# Redesigning a nanobody against YgiN

The nanobody covered a helical surface and the neighbouring strand edge of quinol monooxygenase YgiN from Gallaecimonas pentaromativorans. All structures were modelled, and every binding outcome was predicted from them rather than measured.

Target sequence: MHEELAVVATIVAEQGFEAEVLAALKAVELKTQDEDGCLYYHLYRDSADSTRLVMLERWRDQAALDAHIAAAPFQALAQALEGKAQLQVTTLSREP

Starting nanobody: EVQLVESGGGLVQAGGSLRLSCVASGITLSNRILAWYRQPPGNERDWVATIFESGTKYADSVKGRFTVSRDNAKNTLYLQMNSLEPEDTATYYCWDLNNNIWGQGTLVTVSS

Here is the predicted structure of the unmutated complex.
């Protein structure tokens, strides 16, 4: 039994790219729902800072997360965000 | 600040080999998720390969010909490209997923 992983991805669009970045994030949110090992994958907006978007994710194990990162939906997101957003990604293990 | 710099591109005949380097400064490359992408002339940027702490994944178009490796002592990511084809002509970029940092790219031209 593999340990579940959580991911917090924070996204802030560069000026003028807000709608494009949001659309790209919504597209990956939709397509990722069907990926093997995806337990949770939803986009949120920071209620205290409307310029910050957050993708909250839960993955069955490391192999599932690695497969997601190599999959076409994530690759398309990476291409779409290049030069258009600040992205920070943190992978978390549950504290025992 | 964090910077990634690619090098090793150039002109090579079909069937040849090149080794690209991506040298990092401002971060340590160990334990990071790093990738190679390429942008053929007039086309969108395409995924090539990703190296994880636990292994490597490759695009189908490069499997068996390209190998990604990491040298932690030199803080460098490598892309060994063998059996090059004209379709491999592109600007090659390295990418640090965790910080969303891209290098400036290195041009590879494969002639027939």
């Amino acid at each position: 039994m593999h340990e579940e992983l959580a991911v917090v991805a924070t996204i802030v669009a560069e000026q003028g790219f807000e709608a494009e970045v949001l659309a790209a994030l919504k597209a990956v949110e939709l397509k990722t729902q069907d990926e093997d090992g995806c337990l949770y994958y939803h986009l949120y907006r920071d209620s205290a800072d409307s310029t910050r978007l957050v993708m909250l994710e839960r993955w069955r194990d490391q192999a599932a997360l690695d497969a997601h990162i190599a999959a076409a939906p994530f690759q398309a997101l990476a291409q779409a965000l290049e030069g258009k957003a600040q992205l920070q990604v943190t992978t978390l293990s549950r504290e025992p | 600040e964090v910077q990634l710099v690619e090098s090793g591109g150039g002109l090579v005949q079909a069937g040849g080999s090149l080794r690209l380097s991506c040298v990092a400064s401002g971060i340590t490359l160990s334990n990071r998720i790093l990738a190679w992408y390429r942008q053929p002339p007039g086309n969108e940027r395409d995924w090539v390969a990703t190296i994880f702490e636990s292994g490597t994944k490759y695009a189908d178009s490069v499997k068996g010909r390209f190998t990604v490796s990491r040298d932690n002592a030199k803080n460098t990511l490598y892309l060994q490209m063998n059996s090059l084809e004209p379709e491999d002509t592109a600007t090659y970029y390295c990418w640090d997923l965790n910080n969303n940092i891209w290098g400036q790219g290195t041009l590879v031209t494969v002639s027939s």

Numbering is sequential along each chain, not by an antibody scheme. At the start, the binder's CDR2 lay by target Asp66, Ile69 and Ala70, while its CDR3 reached from target Phe74 to Val89. Each trial changed the parent sequence, meaning the best design so far.

## Trial 1: F52R

Binder Phe52, in CDR2, rested against target Asp66 and Ile69. With arginine, predicted affinity was lower. No reliable pose emerged, but a flexible side chain may have fitted less well than the flat ring, despite the nearby acid.

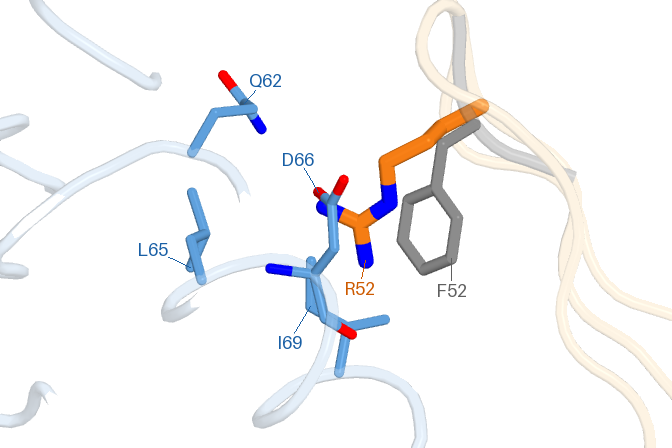
F52R overlaid on the parent pose by target Gln62, Leu65, Asp66 and Ile69, with the old side chain gray, the new orange and target residues blue. Here and below, any dashes link polar atoms that lie close in one sampled model; the description keeps to bonds found in a majority of the models.

## Trial 2: S54G

Binder Ser54, in CDR2, hydrogen-bonded to target Asp66. Glycine was predicted to weaken binding. The variant's placement was uncertain; losing the hydroxyl or loosening the loop could have been responsible.

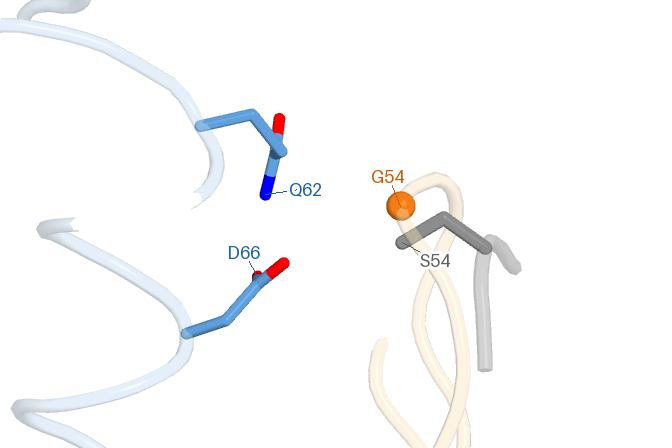
S54G near target Gln62 and Asp66.

## Trial 3: K57R and L97Y

Binder Lys57 (CDR2) touched target Asp66 and Ala70, while binder Leu97 (CDR3) met the target's hydrophobic Ile69, Phe74 and Val89. The pair gave a large predicted gain and entered the parent sequence.

Arg57 lay against target Ala67, and Tyr97 kept leucine's partners. Elsewhere, binder Tyr37 reached target Gln75, binder Trp95 reached target Ile69, and binder Asn99 hydrogen-bonded to the target's Leu87 backbone. The larger ring may have filled the patch better, although this trial could not separate the changes.

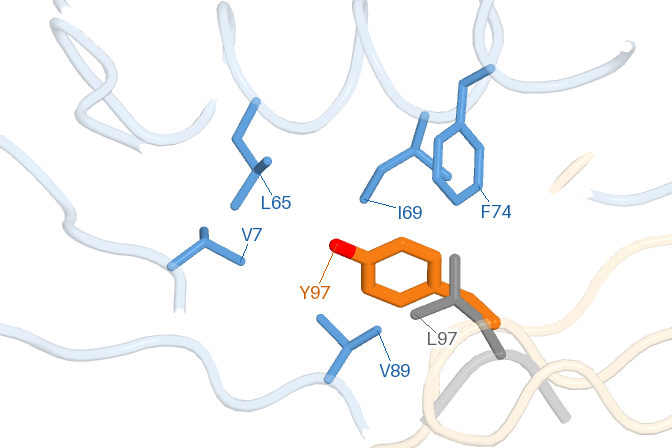
L97Y among target Val7, Leu65, Ile69, Phe74 and Val89.

## Trial 4: N98F

Binder Asn98, in CDR3, hydrogen-bonded to the backbone of target Val89 through both its backbone and its side chain. The predicted effect of phenylalanine was strongly negative. The complex could not be modelled confidently, possibly because a phenyl ring cannot replace an amide's bond to a strand edge.

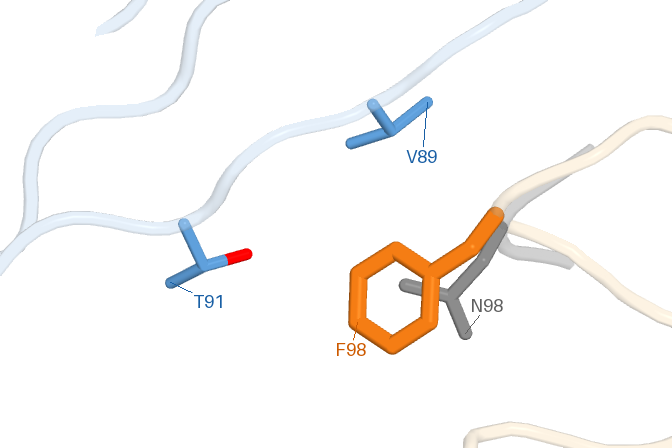
N98F beside target Val89 and Thr91.

## Trial 5: N98D and N100T

Binder Asn98 held the target's Val89 backbone, while Asn100, also in CDR3, bonded to the target's Ala78 backbone and touched its Ala78 and Leu87. Predicted affinity was much lower, and no dependable pose was found. Aspartate lacks asparagine's side-chain hydrogen-bond donor and threonine has less reach, so either could have contributed.

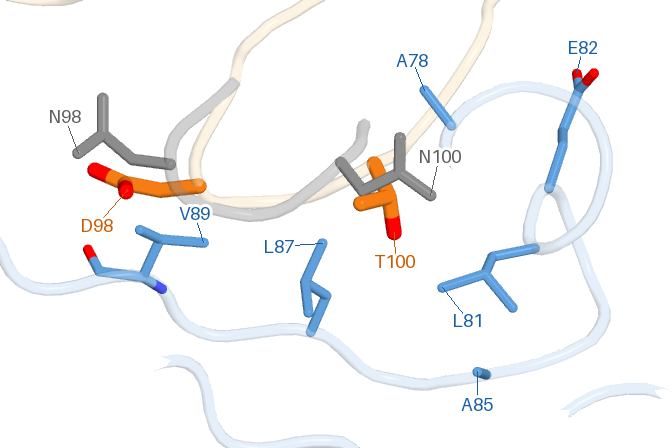
N98D and N100T overlaid on the parent pose by target Ala78, Leu81, Glu82, Ala85, Leu87 and Val89.

## Trial 6: S30E and N98F

Binder Ser30, in CDR1, had no lasting target contact, whereas binder Asn98 bonded to target Val89. Together the changes were expected to hurt considerably. The pose was unresolved. N98F alone had done similar damage, leaving the role of S30E unknown.

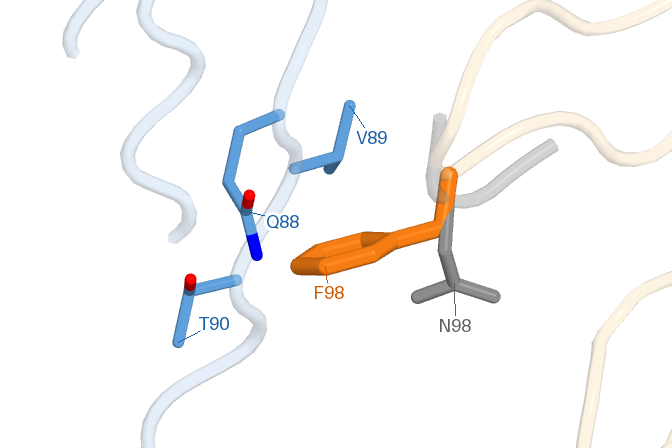
N98F overlaid on the parent pose by target Gln88, Val89 and Thr90.

## Trial 7: G55S

Binder Gly55, in CDR2, made no consistent contact with the target. Serine brought a large predicted loss, with no trustworthy pose. Contacts did not explain this; perhaps the turn needed backbone angles most accessible to glycine.

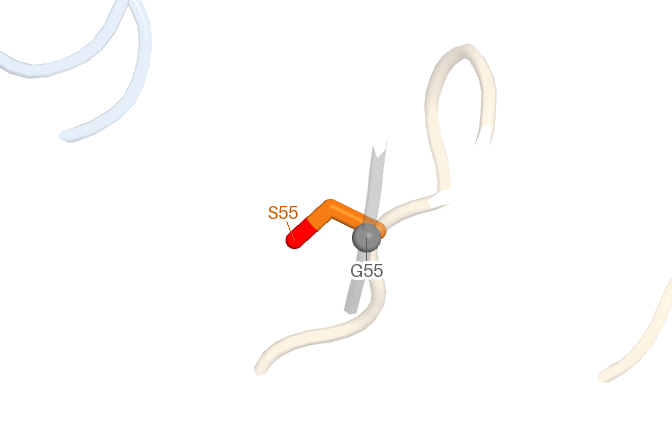
G55S overlaid on the parent pose, with no target residue near enough to draw.

## Trial 8: Y97F

Binder Tyr97 sat against target Ile69, Phe74 and Val89. Removing its hydroxyl was predicted to weaken binding greatly, and the binding geometry became uncertain. The polar tip apparently mattered, although no hydrogen bond from it to the target had been identified.

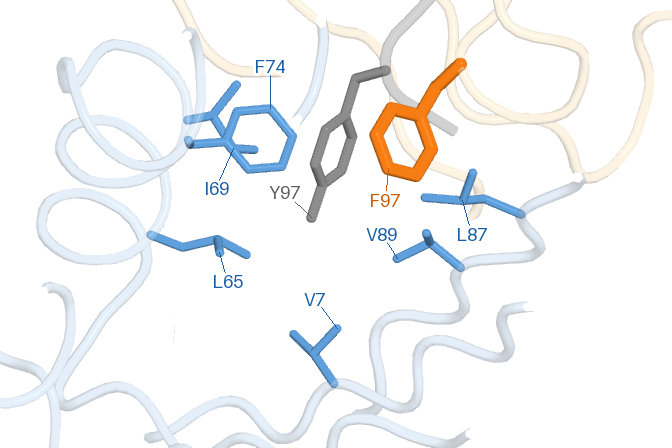
Y97F among target Val7, Leu65, Ile69, Phe74, Leu87 and Val89.

## Trial 9: L29V

Binder Leu29, in CDR1, had no regular target partner. With valine, predicted affinity was much higher, and the change joined the parent sequence. Val29 also stayed off the interface, and binder Asn99 lost its bond to the target's Leu87 backbone. The contacts offered no explanation, but the smaller branched residue may have settled the loop differently.

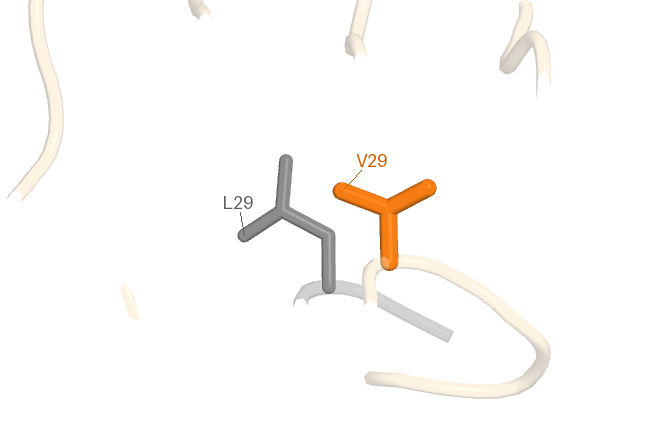
L29V, with no target residue near enough to draw.

## Trial 10: N99H

Binder Asn99, in CDR3, only grazed target Leu87 and Gln88. Histidine was predicted to strengthen binding and was carried forward. It brushed the same residues just as lightly, so any benefit was probably indirect.

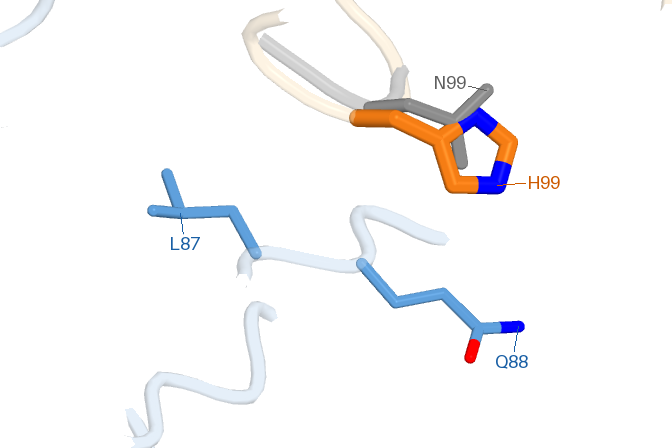
N99H beside target Leu87 and Gln88.

## Trial 11: F52W and H99Q

Binder Phe52 touched target Asp66 and Ile69, while binder His99 skimmed target Leu87 and Gln88. The combination produced a large predicted loss.

Trp52 met target Gln62 and Asp66 but left Ile69. Binder Gln99 hydrogen-bonded to target Gln88, and binder Arg57 added contact with target Asp66. Losing hydrophobic packing may have outweighed these additions, though neither change was tested alone.

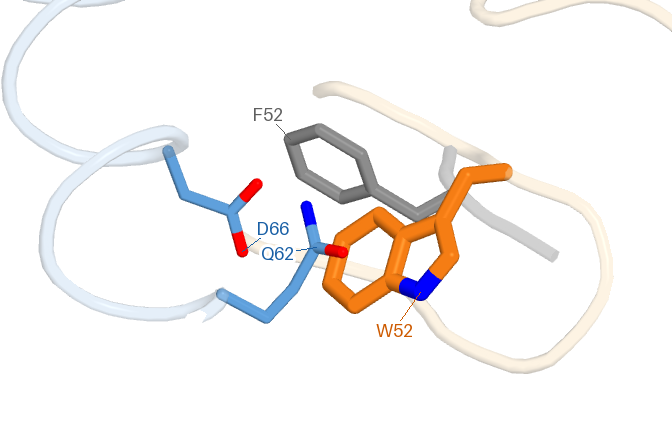
F52W by target Gln62 and Asp66, with the parent binder overlaid on the new pose.

## Trial 12: R57K

Binder Arg57 leaned on target Ala67. Restoring lysine left predicted affinity about the same, and the parent sequence kept arginine. Lys57 touched target Asp66 instead. Either long, positive side chain seemed adequate, which pointed to L97Y as the likelier source of the gain in trial 3.

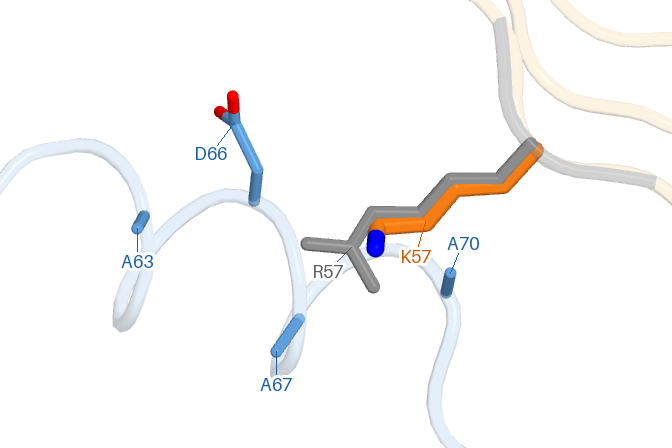
R57K near target Ala63, Asp66, Ala67 and Ala70.

## Trial 13: R57G

This change removed the binder side chain that touched target Ala67. Its predicted effect was sharply negative, and the nanobody could not be placed reliably. Lost packing, lost charge near target Asp66 or extra backbone freedom could each have mattered.

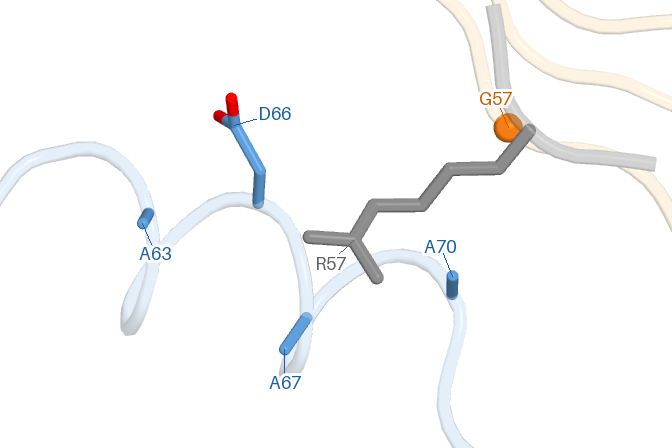
R57G near target Ala63, Asp66, Ala67 and Ala70.

## Trial 14: H99M

Binder His99 made only glancing contact with target Leu87 and Gln88. The predicted effect of methionine was neutral, so histidine stayed. Met99 was equally peripheral, suggesting that no specific histidine interaction was needed.

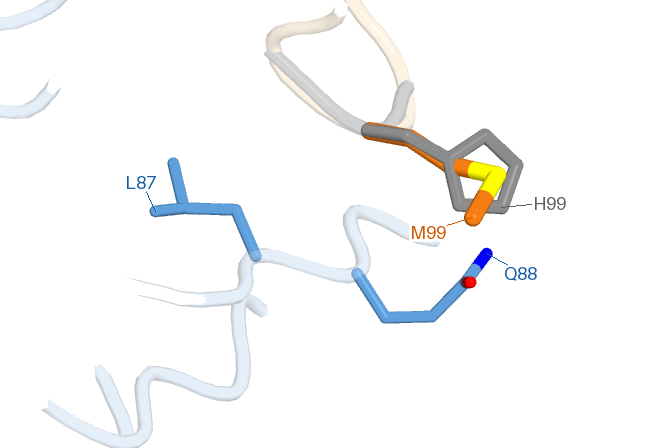
H99M beside target Leu87 and Gln88.

## Trial 15: R57K and Y97H

Binder Arg57 contacted target Ala67, and binder Tyr97 covered target Ile69, Phe74 and Val89. The pair was expected to hurt binding. Lys57 shifted to target Asp66, while His97 retained tyrosine's partners. Since R57K alone was neutral, the smaller, more polar histidine probably suited the patch less well.

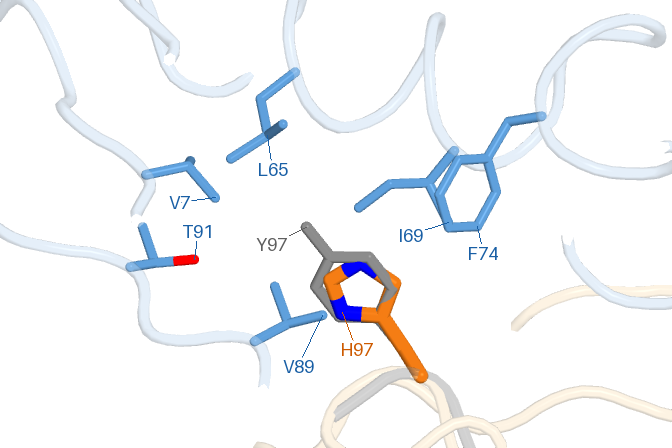
Y97H among target Val7, Leu65, Ile69, Phe74, Val89 and Thr91.

## Trial 16: F52L

Binder Phe52 lay across target Asp66 and Ile69. Predicted affinity was far lower with leucine. Leu52 kept both partners, and binder Ser54 regained a hydrogen bond to target Asp66. The contacts did not account for the loss, suggesting that ring shape mattered beyond hydrophobicity.

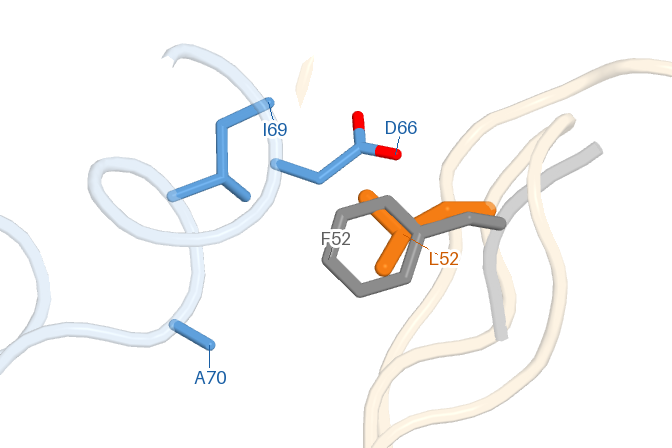
F52L near target Asp66, Ile69 and Ala70.

## The resulting design

The best design carried L29V, K57R, L97Y and N99H. Its predicted affinity was much higher than at the start, and its interface was modelled with confidence.

Final nanobody: EVQLVESGGGLVQAGGSLRLSCVASGITVSNRILAWYRQPPGNERDWVATIFESGTRYADSVKGRFTVSRDNAKNTLYLQMNSLEPEDTATYYCWDYNHNIWGQGTLVTVSS

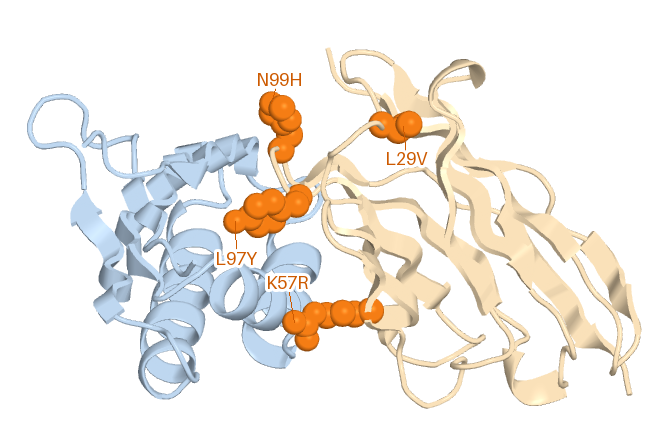
The final complex, with the target pale blue, the binder pale orange and the changed side chains as orange spheres.

## What this target wants from a binder

The predictions favored aromatic packing on the target's Ile69, Phe74 and Val89 patch, with tyrosine at binder position 97 and phenylalanine at 52. They also favored binder Asn98 bonded to the target's strand edge, Ser54 and Gly55 in CDR2, and arginine or lysine at 57. Valine at 29 and histidine or methionine at 99 were preferred despite little or no contact.

Binder Ile33, Tyr37, Trp47, Trp95 and Trp102 supplied further packing, Asn100 bonded to the target's Ala78 backbone, and Arg45 formed a salt bridge with target Glu82. None of these was varied alone.

The predictions argued against arginine or leucine at binder position 52, glycine at 54 or 57, serine at 55, phenylalanine at 97 or 98, and probably histidine at 97.